Student: The target is the NIF system FeS cluster assembly NifU N-terminal domain-containing protein from the FCB group.

Target sequence: MWKYSSTLMDHFMNPRNSGQLPDPDGRSEVGSDQCGDAMTLDIQVDDRDRIVDIRFMTFGCAGAIAAASALTELARGRTLEEALTITNDQIIEYLGGMPEEKYHCSVMGHEALEGAIGDFRKKRERVRRHLEQVLENMPAQLKEDLGGEVPAVVNVHPSRVTLRSSAGDGDAAESLGRLLEGKVGRRVEVTLLR

Starting antibody Fv: VH: QVQLQQSGPRLVRPSQTLSLTCAISGDSTSIKDYPWSWIRQSPSRGLEWLGRTFYDEFFFNYYAVSVKSRITVNPDTSRNQFTLQLNSVTPEDTALYYCARSSEDGGRGIAFGYWGQGTLVTVSS VL: QSALTQPASVSGSPGQSITISCTGTSSDVSGLSFVSWYQQHPDKAPKVLLYDVSKRPSGVSSRFSGSKSGNTASLTISGLQAEDQADYHCSSLASVGNLVFGGGTKLTVL

The predicted pose of the binder on its target:
Amino acid sequence: MWKYSSTLMDHFMNPRNSGQLPDPDGRSEVGSDQCGDAMTLDIQVDDRDRIVDIRFMTFGCAGAIAAASALTELARGRTLEEALTITNDQIIEYLGGMPEEKYHCSVMGHEALEGAIGDFRKKRERVRRHLEQVLENMPAQLKEDLGGEVPAVVNVHPSRVTLRSSAGDGDAAESLGRLLEGKVGRRVEVTLLR
Amino acid sequence: QVQLQQSGPRLVRPSQTLSLTCAISGDSTSIKDYPWSWIRQSPSRGLEWLGRTFYDEFFFNYYAVSVKSRITVNPDTSRNQFTLQLNSVTPEDTALYYCARSSEDGGRGIAFGYWGQGTLVTVSS
Amino acid sequence: QSALTQPASVSGSPGQSITISCTGTSSDVSGLSFVSWYQQHPDKAPKVLLYDVSKRPSGVSSRFSGSKSGNTASLTISGLQAEDQADYHCSSLASVGNLVFGGGTKLTVL
């Protein structure tokens, strides 16, 4: 009897989500000294923290390729937090089983996913800190229009920033958008919350 | 010390099959222990990775997109060797052909630390 | 055409440092995964200098160093010596299970 299920063989021979993203929101590169495999994983994240595209590349063994294919299928469409809960047992079950000596290959896929999400979160936190600095140094007239207080950064998303200001209005949100665009070099939609 | 010894014809006619053999010896290394690749080099295209074979329960092959419709790599455990077959050759397949093994200490199977001596294959009528 | 672009040639004088670039030029290699570098003297098989961007195999001089930034990997040779005159090739993953090489760079030591 074959040690490999028909599902595992299908994912090895026809891997889903193989390739690279041209401008990923998060990327990781991981390796396993145990099997000599190496892997790159790319994610694209929407404004709701969902993985809307995910791709992997590897020069690895059958277990590593199949596990990465399965993991990327399980992660697609999930939020970052949901994707981080995917277990090795879920990957193995998805593939219809895996020889015990190959279980370490699913660990490499999970490490790659953690790394790609971590890379995205680190980039987002860097943008957040930059925006906080820009807001702290806003023109005095704009600060006065906001009631004399610097708006708090609530959320940073790929295409939008949510700020909190008790005194701000739609004119202030537009002015903040122009300020932020001038400093970060791309269009930023601002949402003000009270 | 592992050694890769190549053999095969140096002249092949267009439309025929190019066939080369790489024999592995030294250090009791088995063809099952590492990934094994074929790589060629020409003045017009430089180095080109063509494909590899590796053992994981049985032998699997990966082939470069540019040749995958024409290439076969055949491992032979009893002789501890592997072969390259490239079908329907044209003069553009004229190149110096190498077999190679991955490095032991790194590269995750993608860096080639051991190379055969090279075989210059000319495709002409 | 090659998916990895290297300059056709570079030159330097003994004792100087030189850098050879390797740039991904298609969507399959735009992120440069697991870059390796090879030195090739005339009539010899290539010899691996670096793998995994910057790691040196045993026996390779510390004068050879590697880095990657964005879509470009770099090989730097410090303290240039006459025997460094050779061809230099980069490689990267292209897709699952596939590799590509750059076009190669001829280094001339003046």

None of these binders has been made or tested, so every structure and binding outcome here is a prediction.

With each chain numbered sequentially, where does the mutant combining heavy R52Y and light S30K land relative to the starting template?

Tutor: On par in the predictions, so the template stays. Heavy Tyr52 rests against target Phe59 as the arginine does, which suggests that this contact needs no positive charge. Light residue 30 only grazes the target loop around Gln20 and Pro22, whether it is serine or lysine.

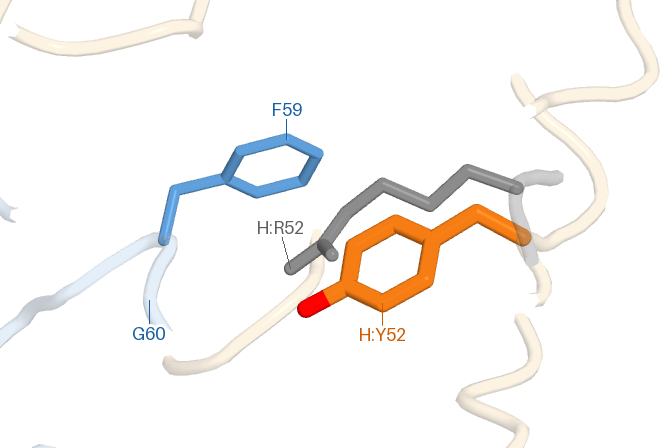
Heavy R52Y is shown beside target Phe59 and Gly60, with the old side chain gray, the new one orange and target residues blue. In every panel, a dashed line is a polar contact in that particular model; only those that persist from model to model count as bonds in the text.

Student: Tell me whether light V96P affects how the antibody binds.

Tutor: It seems to: predicted binding weakens. Light Val96, in CDR-L3, nestles against target Ser18, Phe56 and Ile65, a largely hydrophobic patch. The mutant cannot be placed reliably, so its contacts are unknown. Proline restricts the backbone and may bend the loop away from that fit.

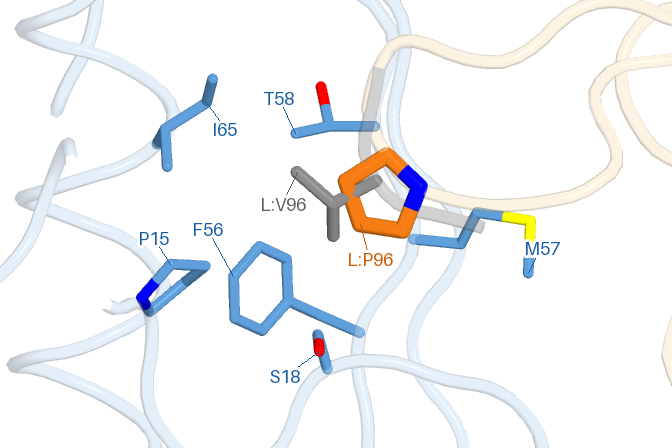
Light V96P is shown with target Ser18, Phe56, Thr58 and Ile65.

Student: Does the mutant with heavy R108F and light S33H/V96W still hold onto the target as well as before?

Tutor: No, it is predicted to hold on far less well. In the template, heavy Arg108 lies against target Gly31, Gly36 and Ala38, light Ser33 hydrogen-bonds to target Gln20 and Thr40, and light Val96 occupies its hydrophobic patch. Rigid rings may crowd these sites, but no dependable structure emerges, and the blame cannot be assigned to one substitution.

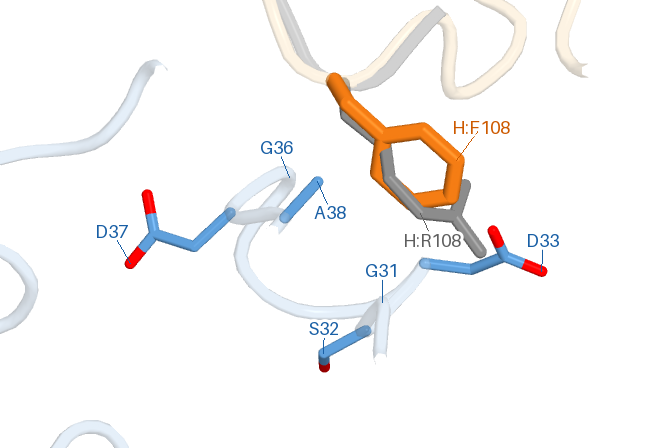
Heavy R108F is shown near target Gly31, Asp33, Gly36 and Ala38.

Student: Should heavy F60Y with light F34L/V96I be avoided?

Tutor: Yes, computed binding drops. Heavy Phe60 normally contacts target Met9, Phe12 and Ala62, while light Phe34 covers target Glu29, Ala38 and Met39. The substitutions look conservative, yet they add a hydroxyl in greasy surroundings, remove a ring and enlarge light residue 96. Any of these could matter, and the mutant's pose is too uncertain to say which does.

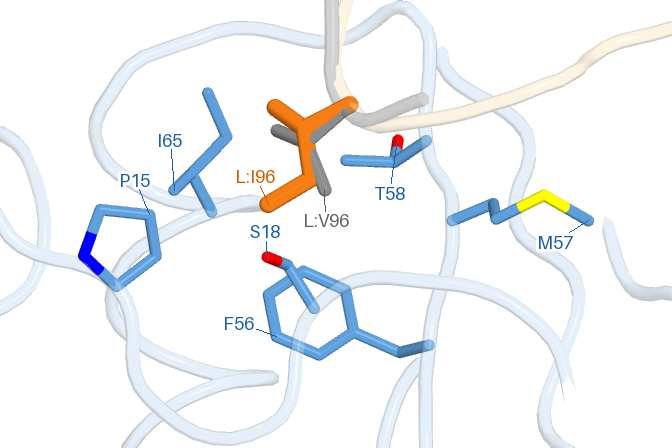
Light V96I is shown with target Ser18, Phe56, Thr58 and Ile65.

Student: Would light F34R be preferred over the template for engaging the target?

Tutor: No, the template is predicted to bind far better. Arginine might look like a partner for target Glu29, but the mutant has no trustworthy pose to show such a pairing. Light Phe34, in CDR-L1, lies against the target's strands, and a long, charged chain is probably a poor replacement for a flat ring there.

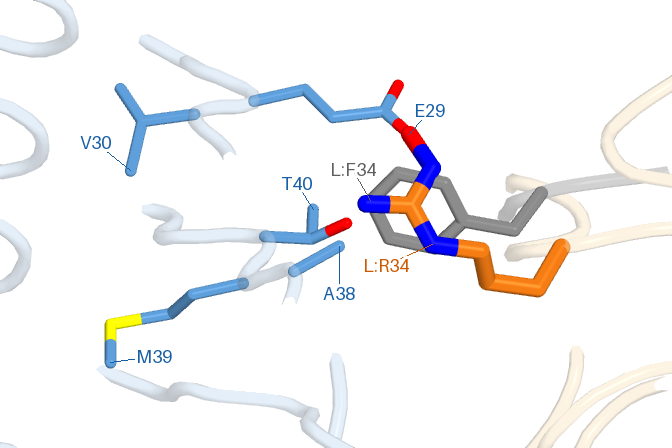
Light F34R is shown beside target Glu29, Ala38 and Met39.

Student: Where does light G97N land relative to the template?

Tutor: Above it in predicted binding, and it becomes the new template. Light Gly97 makes a backbone-to-backbone hydrogen bond with target Thr58. Asn97 keeps that bond, leans on target Phe59 and adds a hydrogen bond to the backbone of target Gly60. Its short amide side chain apparently has the reach to add contacts without disturbing the existing pairing.

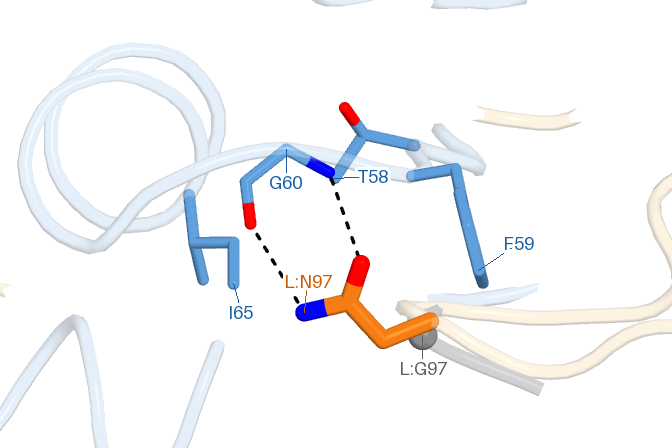
Light G97N is shown with target Thr58, Phe59 and Gly60.

Student: Tell me whether heavy F58E affects binding.

Tutor: It doesn't appear to in the predictions, so it isn't kept. Heavy Phe58, in CDR-H2, has no consistent contact in this template, while Glu58 touches target Trp2. That an acid can replace an aromatic ring with so little effect suggests a peripheral position.

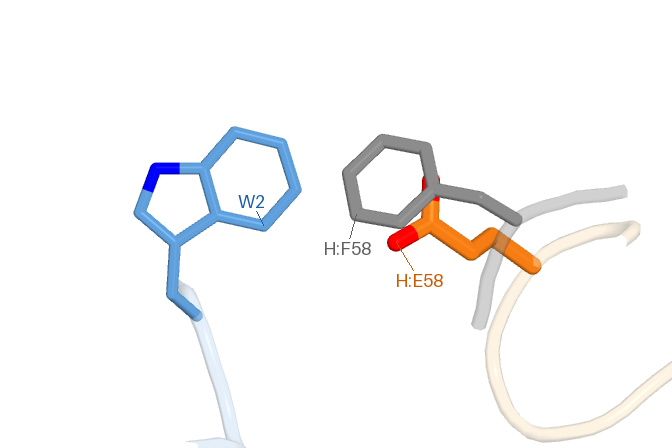
Heavy F58E is shown next to target Trp2.

Student: With heavy F58Y and light F34L, does the antibody hold on as well as before?

Tutor: No, it is expected to hold on less well. Heavy Tyr58 picks up target Trp2, but light Leu34 retains only target Ala38, losing Glu29 and Met39. Reduced coverage of the strands is a plausible cause, although the paired substitutions leave that unproven.

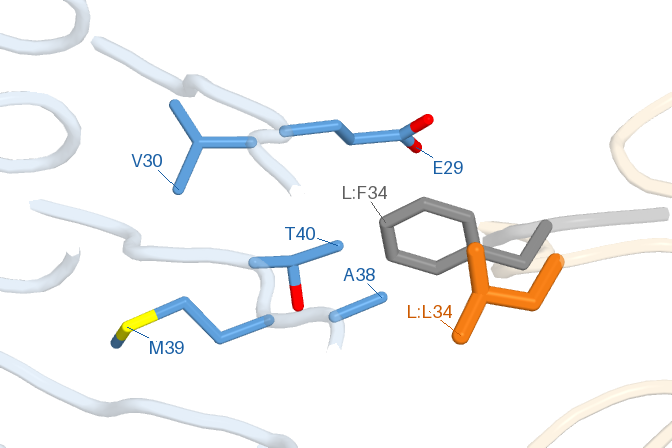
Light F34L is shown beside target Glu29, Ala38 and Met39.

Student: Should heavy R52P with light F34H be avoided?

Tutor: No, the pair boosts predicted binding, and both substitutions enter the template. Light His34 preserves the ring's packing and adds hydrogen bonds to target Thr40 and the backbones of Val30 and Met39, while its own backbone bonds to target Glu29. Histidine is both flat and polar, which may suit exposed strands. Heavy Pro52 still touches target Phe59 but gives up the arginine's bond to the backbone of target Gly60. The gain belongs to the pair, since neither appears alone.

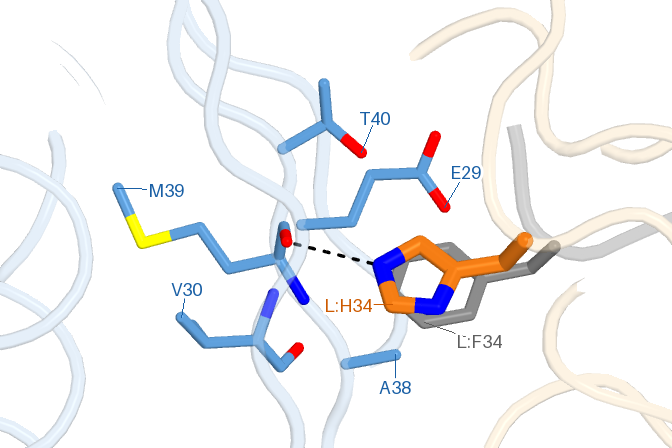
Light F34H is shown with target Glu29, Val30, Ala38, Met39 and Thr40.

Student: Would heavy D56N be preferred over this template?

Tutor: No, the template has the better modelled binding. Heavy Asp56, in CDR-H2, forms a salt bridge with target Lys102 and hydrogen-bonds to target Tyr4 and the backbone of Ala62. Asn56 keeps the Tyr4 bond and still touches Lys102, but loses the salt bridge and the Ala62 bond. Since the side chains are nearly the same size, the negative charge is probably what counts.

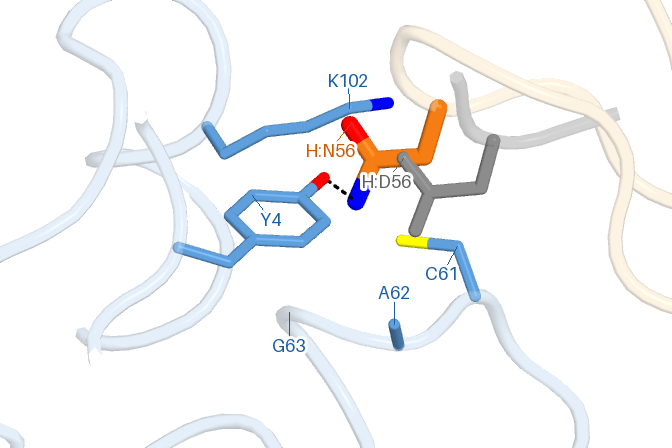
Heavy D56N is shown among target Tyr4, Ala62 and Lys102.

Student: Where does light N97S land relative to the template?

Tutor: Below it, by prediction. Light Ser97 maintains the backbone pairing with target Thr58 but loses the contact with Phe59 and the bond to Gly60. Serine is polar too, but it seems too short to do the asparagine's job.

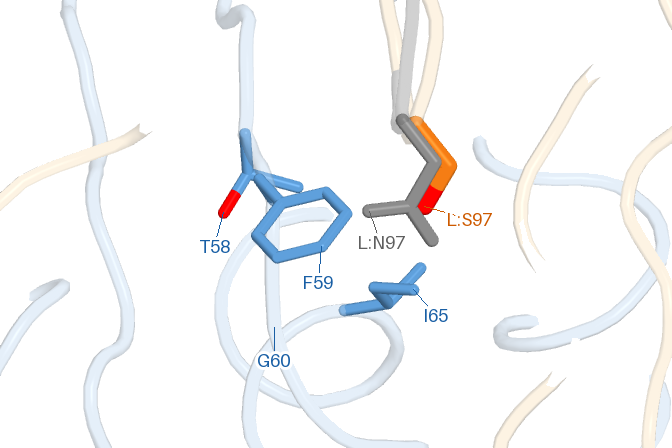
Light N97S is shown with target Thr58, Phe59 and Gly60.

Student: Tell me whether heavy F54Q/E57D affects binding.

Tutor: It doesn't appear to: computed binding is about the same, and the template stays. Heavy Phe54 contacts target Cys61, and heavy Glu57 forms a salt bridge with target Lys3, whereas neither replacement has a stable partner. Those contacts may be dispensable, or gains elsewhere may compensate, such as heavy Tyr62 bonding to the backbone of target Phe12.

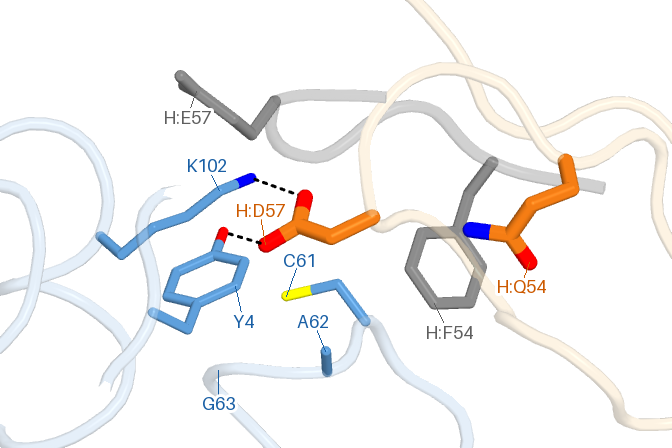
Heavy F54Q/E57D is shown near target Tyr4, Cys61 and Lys102, with the old binder laid onto the new pose.

Student: Does heavy P52R/F58P/E104G still hold onto the target as well as before?

Tutor: Yes, and even better in the predictions, so all three substitutions are carried forward. Heavy residue 52 returns to arginine and still meets target Phe59. Heavy Pro58 lets go of target Trp2, and heavy Gly104, in CDR-H3, just brushes target Asp33 and Gln34, where the glutamate has no lasting contact. Around target Phe59, light Leu93 and Leu99 gain contact as heavy Pro35 and Trp49 lose it. Removing an acid near target Asp33 might ease repulsion, but the contacts don't clearly explain the improvement or single out a substitution.

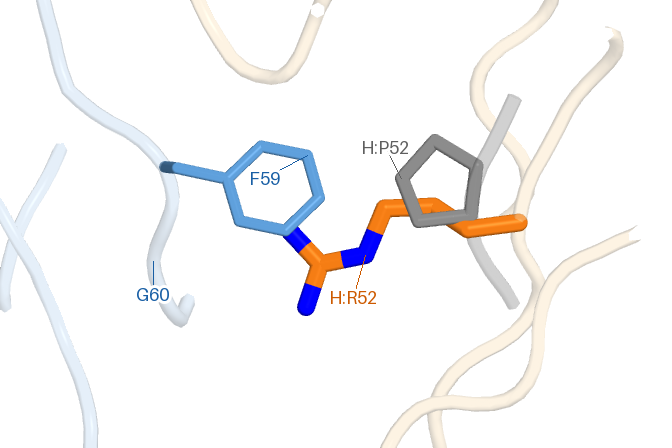
Heavy P52R is shown beside target Phe59 and Gly60.

Student: Should heavy S102V be avoided?

Tutor: Yes, predicted binding drops. Heavy Ser102 only skims target Phe59, and Val102 only skims target Cys35, so the direct contacts explain little. Elsewhere, light His34 loses its bond to target Thr40, although heavy Arg108 gains a salt bridge with target Asp33. The branched side chain may shift CDR-H3 and alter how the antibody sits.

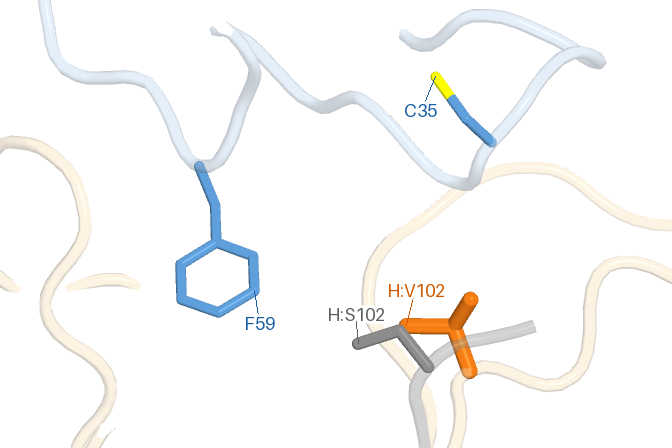
Heavy S102V is shown with target Cys35 and Phe59.

Student: Would light N97I be preferred over the template?

Tutor: No, the template is expected to bind far better. Light Ile97 hardly reaches target Thr58, losing even the backbone bond that glycine, serine and asparagine all make. Its contacts with target Phe59 and Gly60 go too. Isoleucine's side chain cannot hydrogen-bond, and its branching near the backbone probably obstructs the close approach.

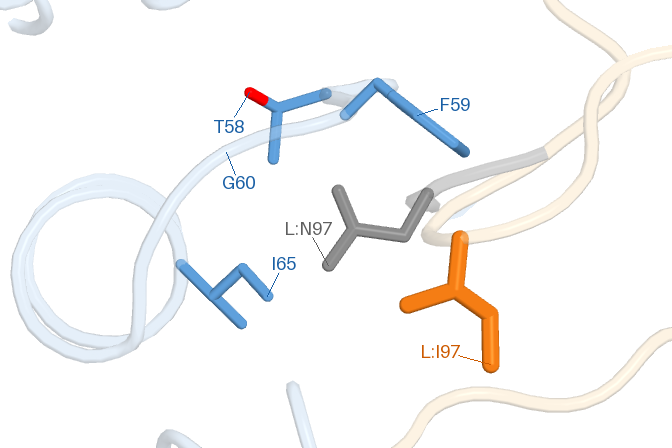
Light N97I is shown with target Thr58, Phe59 and Gly60.

Student: Which design comes out best overall?

Tutor: The one carrying heavy F58P/E104G and light F34H/G97N, with heavy Arg52 restored. It is predicted to bind far better than the start, with moderate confidence in the modelled interface.

Final sequence: VH: QVQLQQSGPRLVRPSQTLSLTCAISGDSTSIKDYPWSWIRQSPSRGLEWLGRTFYDEPFFNYYAVSVKSRITVNPDTSRNQFTLQLNSVTPEDTALYYCARSSGDGGRGIAFGYWGQGTLVTVSS VL: QSALTQPASVSGSPGQSITISCTGTSSDVSGLSHVSWYQQHPDKAPKVLLYDVSKRPSGVSSRFSGSKSGNTASLTISGLQAEDQADYHCSSLASVNNLVFGGGTKLTVL

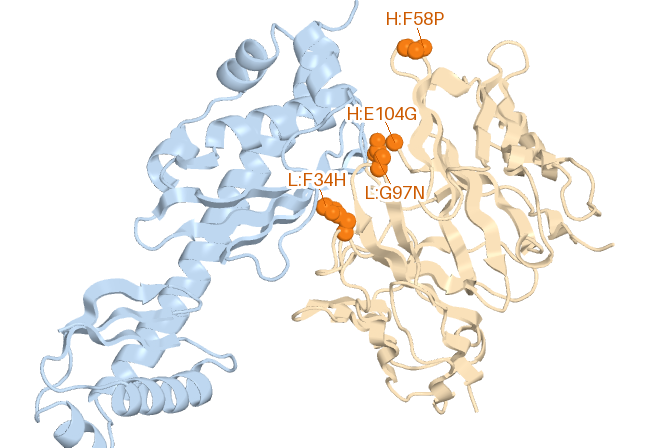
The whole final complex is shown with the target pale blue, the binder pale orange and side chains that differ from the start as orange spheres.

Student: What does this target want from a binder?

Tutor: The predictions favor asparagine at light 97, pairing with target Thr58 and reaching Gly60. It helps surround target Phe59, along with light Leu93 and Leu99 and heavy Arg52 and Ile110. At light 34 they favor a flat ring against the target's strands, with histidine offering extra hydrogen bonds, though its benefit is seen only alongside another substitution. At heavy 56 they favor an acid facing target Lys102. The best design also keeps light Val96 against target Phe56 and Ile65, and heavy Phe60 and Tyr62 against target Phe12, while heavy 58 appears tolerant.

They argue against serine and especially isoleucine at light 97, arginine and probably leucine at light 34, proline at light 96, valine at heavy 102, and replacing heavy Asp56 with its neutral amide.